The starting design is a 69-residue minibinder that lays two helices against the tyrosine specific protein phosphatases domain-containing protein from Cytophagales. The target sequence may be just one domain of that protein. All structures here are computed, and each outcome rests on a prediction about the interface, with no affinity measured.

Target sequence: MALNYNFIQILDAGKLALSQRPKVKEIKDLVSADCDRVVTILSVKDRPQNIGVEAEACGMQWHWLKVANAGKITDQEHLLFKSMVHTIYDAILDNQSVLVHCSAGLHRTGMFAYALLRQANLDREEALEIIKQMRPATQEALEEKYLSLAEGLY

Starting design: MRRSGRGRRRRRRRRERRRRRRERKRERYMELKYELRQMLRNGKITPEEFLKIRRILREEFMNFLESER

From the binder's first helix, Arg26, Tyr29 and Met30 gather around the target's loop residue Gly59, with Arg26 also touching the target's Ala57. The binder's Lys33 forms a salt bridge with the target's Asp36 and a hydrogen bond to the backbone of its Gly59. Further along, the binder's Arg37 and Arg41 pair with the target's Asp94. From the second helix, Arg54 and Arg58 pair with the target's Asp34, Phe61 rests on the target's Cys58 and Gly59, and Met62 meets the target's Val31. Each round changes residues in the binder and is compared with the running best, initially this design.

Round 1 changes arginine 37 to aspartate and arginine 41 to valine, and is predicted to impair binding severely. Both arginines reached from the first helix to form salt bridges with the target's Asp94, and the variant has no reliable pose. Valine cannot replace that charge and aspartate reverses it, so an attraction has probably become a repulsion.

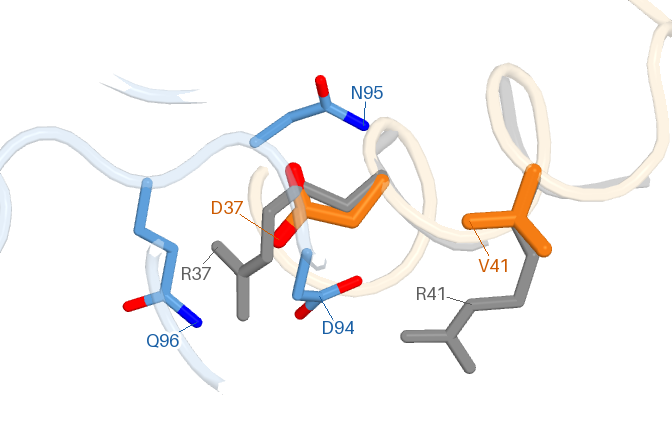
Arginine 37 to aspartate and arginine 41 to valine, overlaid on the earlier pose by the target's Asp94, Asn95 and Gln96, with old side chains gray, new ones orange and target residues blue. These views use one predicted model apiece and draw its polar contacts as dashes; the text goes by what most predictions agree on, which may be fewer bonds.

In round 2, glutamine 38 goes to glutamate and arginine 54 to tyrosine. The pair is predicted to impair binding greatly, and no placement on the target can be trusted. Gln38 only grazed the target's Asp94, but glutamate would bring a like charge near it. Tyrosine cannot keep the salt bridge that Arg54 made with the target's Asp34. Either change could be responsible.

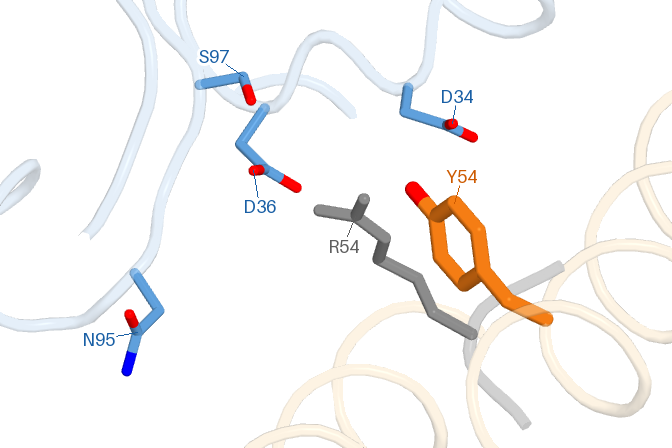
Arginine 54 to tyrosine, with the target's Asp34, Asp36, Asn95 and Ser97.

Round 3 pairs arginine 41 to proline with methionine 62 to tyrosine, which is predicted to impair binding sharply. The pose becomes uncertain. Proline gives up a salt bridge to the target's Asp94 and, lacking a backbone amide hydrogen, tends to disrupt helices. On the second helix, tyrosine puts a rigid ring where flexible Met62 lay against the target's Val31, and it may not fit.

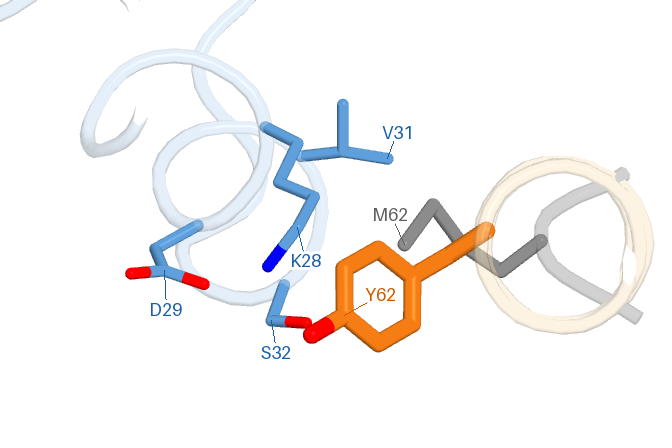
Methionine 62 to tyrosine, with the target's Lys28, Asp29, Val31 and Ser32.

Round 4 takes glutamine 38 to valine and glutamate 66 to aspartate, and is predicted to improve binding. Glu66, late in the second helix, had no stable contact, whereas Asp66 forms a salt bridge with the target's Lys28. The binder's Met62 now touches that lysine too. Val38 gives up glutamine's faint contact with the target's Asp94 and makes no lasting one of its own. The shorter acid may be better placed to meet the lysine, though neither change is tested alone. Both are carried forward in the new running best.

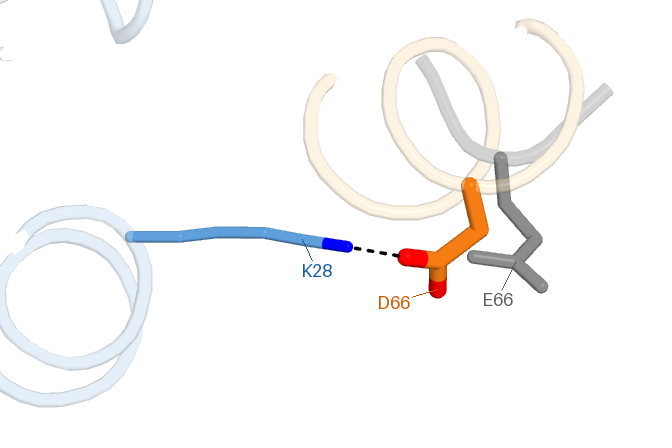
Glutamate 66 to aspartate, with the target's Lys28.

Arginine 58 to tyrosine and leucine 65 to phenylalanine make up round 5, and together they are predicted to impair binding heavily. In the running best, Arg58 lies along the target's Val31 and Ser32 and pairs with its Asp34, while Leu65 sits against the target's Lys28 and Cys58. The variant finds no dependable pose. Plausibly the lost charge is costly, or the rings cannot follow a surface that suited aliphatic chains.

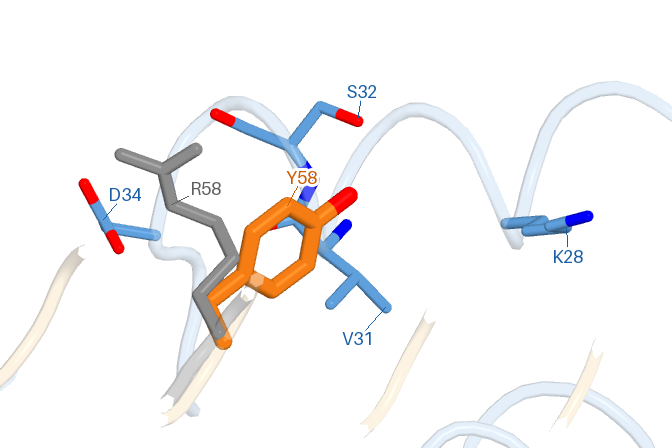
Arginine 58 to tyrosine, overlaid on the earlier pose, with the target's Lys28, Val31, Ser32 and Asp34.

Round 6 combines tyrosine 29 to leucine with methionine 62 to tyrosine. This is predicted to impair binding by a wide margin, leaving the binder's placement unresolved. Tyr29 covered the target's Gly59, where the absence of a side chain lets a flat ring approach the backbone. Met62 touched the target's Lys28 and Val31. Tyrosine at 62 has now accompanied a large loss with different partners, which casts suspicion on it without isolating it.

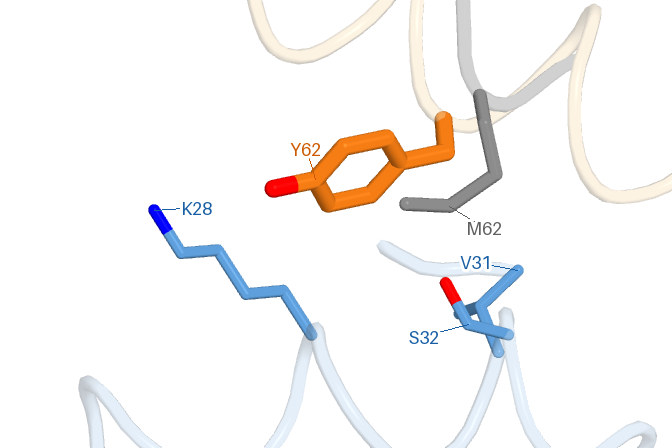
Methionine 62 to tyrosine, with the target's Lys28, Val31 and Ser32.

Round 7 changes methionine 30 to alanine and phenylalanine 61 to leucine, and is predicted to impair binding badly. Met30 and Phe61 came from different helices to meet at the target's Gly59, with Phe61 also on its Cys58. The binder now adopts another pose, with Ala30 against the target's Asp34 and Leu61 against its Asn95. Shrinking both side chains probably leaves too little nonpolar surface to hold the original arrangement.

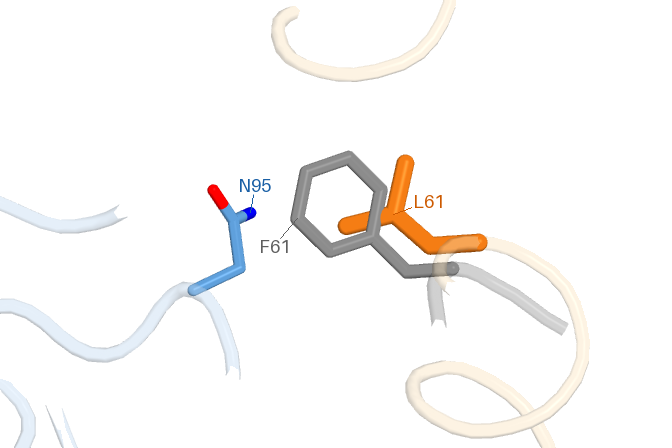
Phenylalanine 61 to leucine by the target's Asn95, with the old binder overlaid on the new pose.

For round 8, phenylalanine 61 to leucine is joined by aspartate 66 to serine. The variant is predicted to impair binding strongly and has no credible pose. The ring over the target's Cys58 and Gly59 is gone, and neutral serine cannot form the salt bridge to its Lys28. The starting design held a pose without that bridge, which points tentatively to the missing ring.

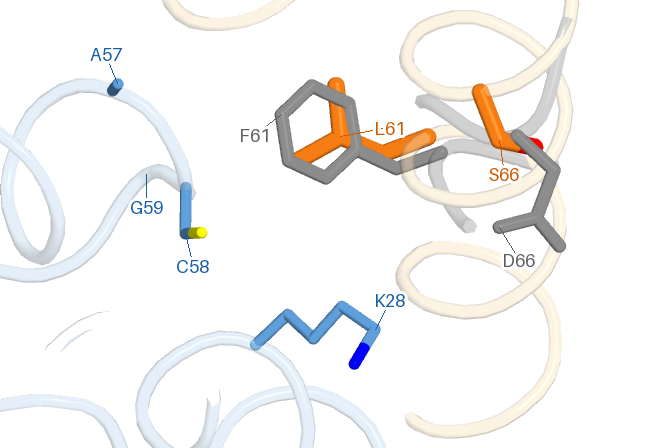
Phenylalanine 61 to leucine and aspartate 66 to serine, with the target's Lys28, Ala57, Cys58 and Gly59.

Round 9 tries phenylalanine 61 to leucine with leucine 65 to glutamate, and these too are predicted to impair binding severely. Both original residues leaned on the target's Cys58, and no trustworthy pose remains. Glutamate might seem a partner for the target's Lys28, but it would also put a charge on a nonpolar contact. Each variant with leucine at 61 has fared poorly, suggesting that the broad aromatic face matters, although a second change is always present.

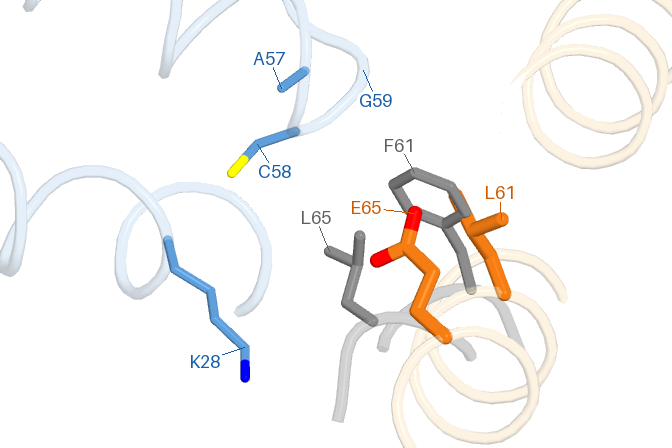
Phenylalanine 61 to leucine and leucine 65 to glutamate, overlaid on the earlier pose, with the target's Lys28, Ala57, Cys58 and Gly59.

With arginine 26 to alanine and lysine 33 to glutamate, round 10 is predicted to impair binding greatly. The model cannot place this variant with confidence. Alanine lacks the reach that brought Arg26 to the target's Ala57 and Gly59. Glutamate would face the target's Asp36 with a like charge and cannot donate lysine's hydrogen bond to the backbone of the target's Gly59, so it probably loses both of Lys33's roles.

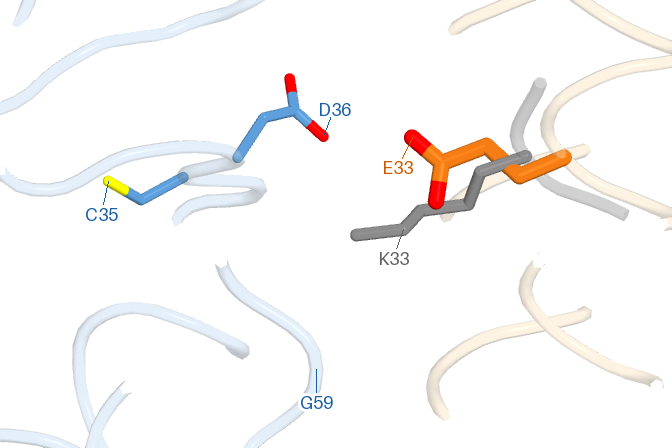
Lysine 33 to glutamate, overlaid on the earlier pose, with the target's Cys35, Asp36 and Gly59.

Round 11 brings arginine 54 to lysine and methionine 62 to leucine, a combination predicted to improve binding. Arg54 paired with the target's Asp34, while Lys54 pairs with both its Asp34 and its Asp36. Leu62 keeps methionine's contact with the target's Val31 and trades its Lys28 for its Ser32. Elsewhere, the binder's Phe50 comes to rest on the target's Asn95. Unlike the tyrosines tried at these positions, the new residues keep the positive charge and the aliphatic character, and seem to refine the fit. The credit cannot be divided, and both changes enter the running best.

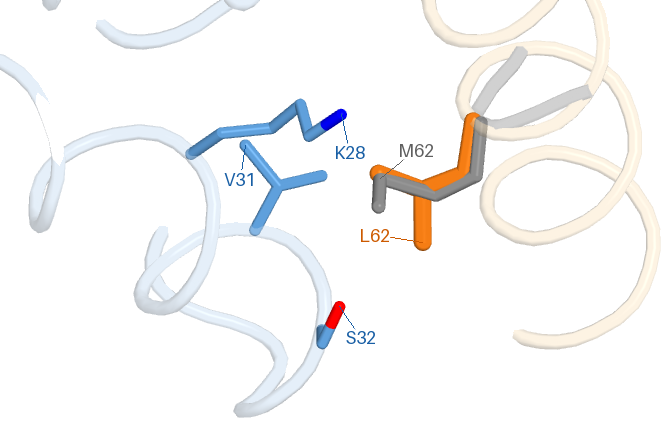
Methionine 62 to leucine, with the target's Lys28, Val31 and Ser32.

Round 12 changes arginine 3 to serine and proline 47 to arginine, leaving predicted binding about the same. Position 3, in the binder's opening loop, has no steady contact either way. Pro47, early in the second helix, had none, but Arg47 touches the target's Ala13 and hydrogen bonds to its backbone and to the target's Asn95. Such peripheral bonds may merely replace bonds to water. Neither change is kept.

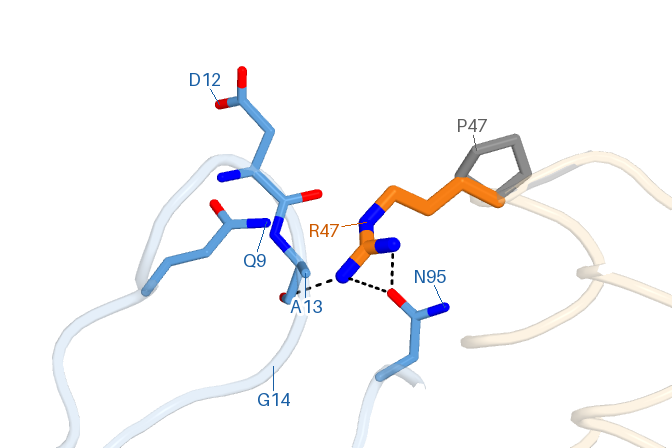
Proline 47 to arginine, with the target's Gln9, Asp12, Ala13, Gly14 and Asn95.

Leucine 40 to glutamine and phenylalanine 50 to tyrosine, in round 13, are predicted to impair binding substantially. Both original residues lay against the target's Asn95. Gln40 now hydrogen bonds to it, Tyr50 still rests on it, and the binder's Arg58 loses touch with the target's Ser32. These modest shifts do not explain so large a loss. One possibility is that added polarity disturbs the packing where the binder's helices meet.

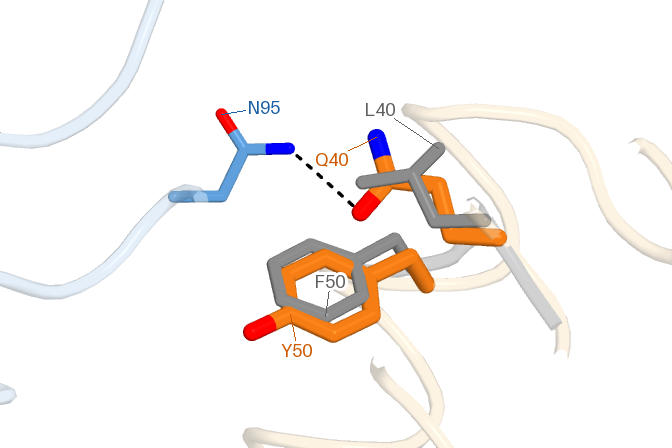
Leucine 40 to glutamine and phenylalanine 50 to tyrosine, with the target's Asn95.

Round 14 makes the changes arginine 37 to serine and leucine 65 to tyrosine, which are predicted to impair binding sharply. No convincing pose emerges. Serine is too short to copy Arg37's packing on the target's Asp94 and Gln96, and has no charge for the salt bridge. Tyrosine may crowd the space leucine filled by the target's Lys28 and Cys58. Every replacement at either position has accompanied a large loss, always alongside another change.

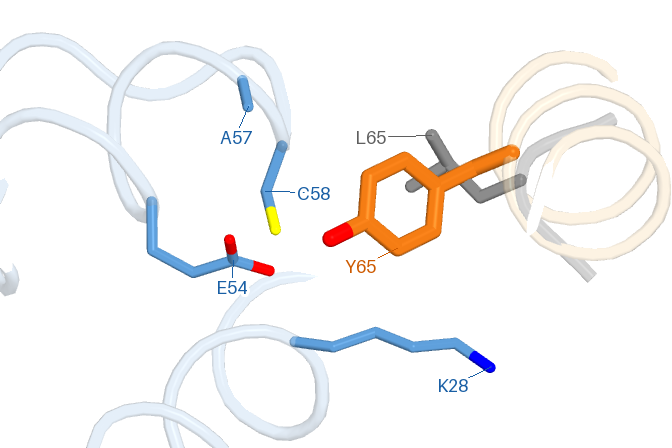
Leucine 65 to tyrosine, with the target's Lys28, Glu54, Ala57 and Cys58.

In round 15, leucine 51 to glutamate and arginine 55 to lysine have little effect on predicted binding. Neither second-helix position had a stable contact, and Lys55 still has none. Glu51 brings a like charge close to the target's Asp34, and the binder's Arg58 slips off the target's Ser32. The binder's nearby positive residues may cushion the repulsion. The running best is unchanged.

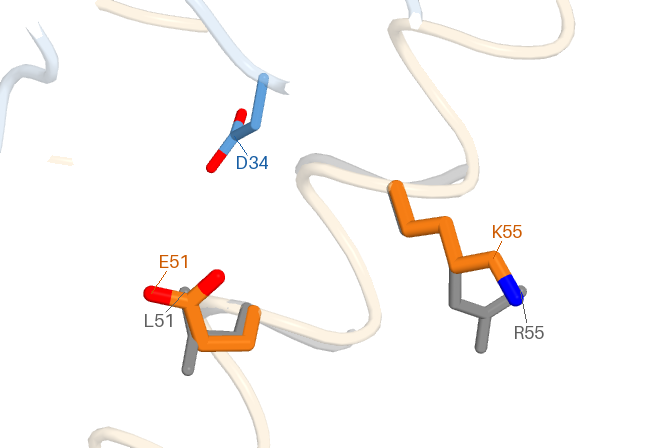
Leucine 51 to glutamate and arginine 55 to lysine, with the target's Asp34.

Round 16 takes methionine 30 to arginine and lysine 33 to leucine, and is predicted to impair binding heavily. Where Met30 lay on the target's Gly59, Arg30 forms a salt bridge with the target's Glu56 and a hydrogen bond to the backbone of its Met60. The binder's Arg26 also gains a bond to the backbone of that glutamate. Leu33, however, only brushes the target's Asp36, without lysine's salt bridge or backbone hydrogen bond. The binder's Phe50, Leu62 and Leu65 lose contact with the target's Asn95, Ser32 and Lys28, respectively. The new polar contacts apparently cannot make up for the lost anchor and the looser second helix.

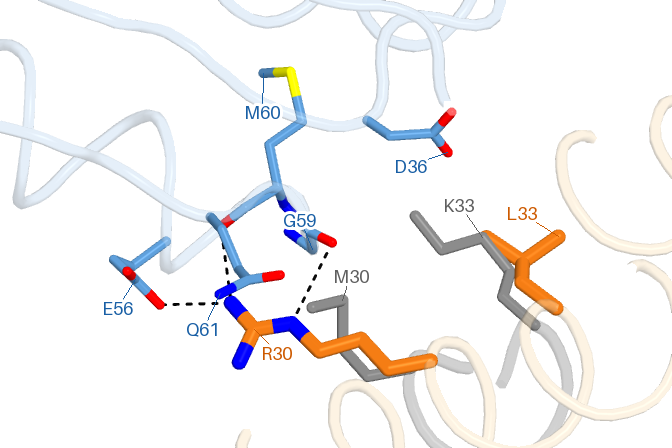
Methionine 30 to arginine and lysine 33 to leucine, with the target's Asp36, Glu56, Gly59, Met60 and Gln61.

Round 17 pairs arginine 17 to glutamate with proline 47 to arginine, and predicted binding holds roughly level. Position 17, on the first helix, has no lasting contact with either charge, which probably explains why the reversal is tolerated. Arg47 again reaches the target's Ala13 and Asn95 to no evident benefit, and the pair is set aside.

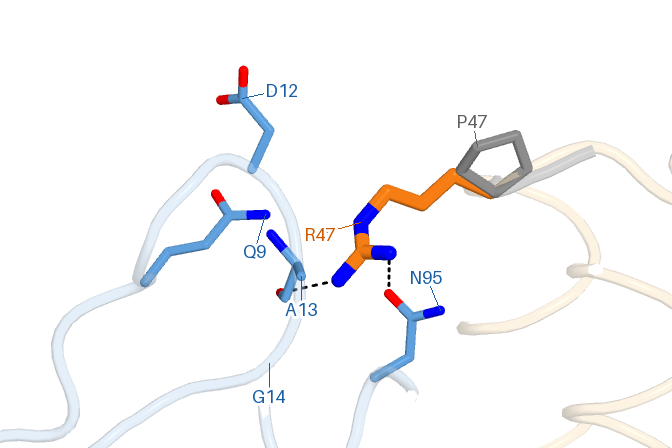
Proline 47 to arginine, near the target's Gln9, Asp12, Ala13, Gly14 and Asn95.

Arginine 22 to leucine accompanies proline 47 to arginine in round 18, with no appreciable shift in predicted binding. Arg22 made no steady contact, and Leu22 just skims the target's Ala57, probably burying too little surface to matter. Arg47 repeats its hydrogen bonds to the target's Ala13 and Asn95. The running best stands.

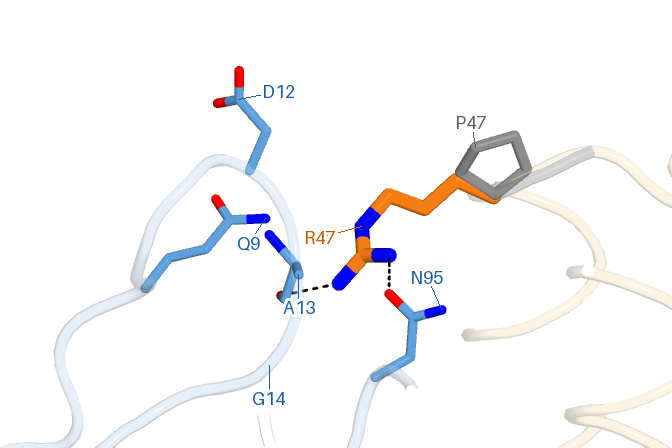
Proline 47 to arginine, beside the target's Gln9, Asp12, Ala13, Gly14 and Asn95.

Round 19 combines proline 47 to arginine with arginine 69 to glutamate, and predicted binding is essentially unchanged. The binder's terminal residue has no stable contact before or after, while Arg47 meets the target's Ala13 and Asn95 as before. Its consistent showing with different partners suggests that these contacts add little. Neither change is carried forward.

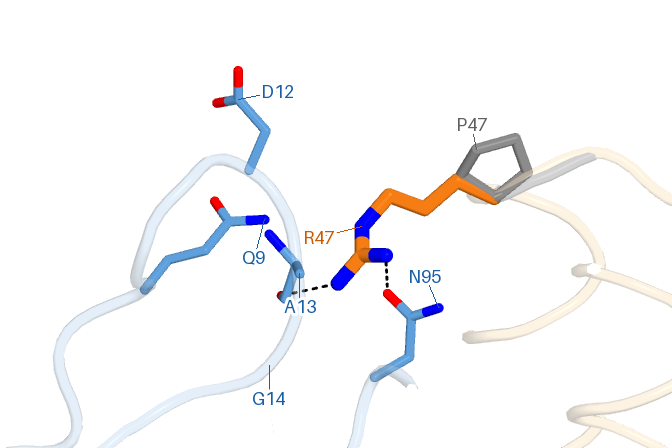
Proline 47 to arginine, shown with the target's Gln9, Asp12, Ala13, Gly14 and Asn95.

The best design overall is the one from round 11, carrying glutamine 38 to valine, arginine 54 to lysine, methionine 62 to leucine and glutamate 66 to aspartate. It is predicted to bind far better than the starting design, and its interface is modelled with confidence.

Final design: MRRSGRGRRRRRRRRERRRRRRERKRERYMELKYELRVMLRNGKITPEEFLKIKRILREEFLNFLDSER

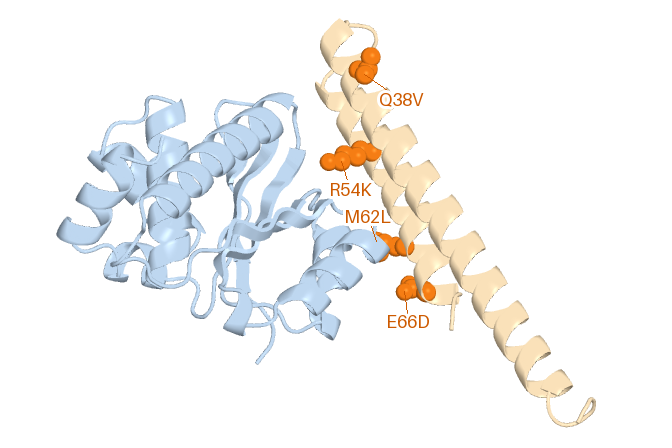
The whole final complex, with the target pale blue, the binder pale orange and the side chains that differ from the start as orange spheres.

The predictions favor a binder that answers this target's aspartates with long, positive side chains. That means Lys33 for the target's Asp36 and the backbone of its Gly59, Arg37 and Arg41 for its Asp94, Arg58 for its Asp34, and Lys54 spanning its Asp34 and Asp36. At the end of the second helix the charges reverse, with the binder's Asp66 meeting the target's Lys28.

Around those charges, the predictions favor close, largely nonpolar packing. The binder's Arg26, Tyr29, Met30 and aromatic Phe61 cover the target from Ala57 to Gly59. Leucines at binder positions 62 and 65 suit the patch formed by the target's Lys28, Val31, Ser32 and Cys58, while the binder's Leu40 and Phe50 lie against the target's Asn95.

Since every change was tested in a pair, the cautions apply to patterns more firmly than to single residues. The predictions argue against removing or reversing the binder's paired charges, putting rings at 54, 58, 62 or 65, shrinking Phe61, and making 30, 40, 50 or 65 more polar. Binder positions 3, 17, 22, 47, 51, 55 and 69 tolerate the changes tried, but extra contacts at the rim bring no predicted gain.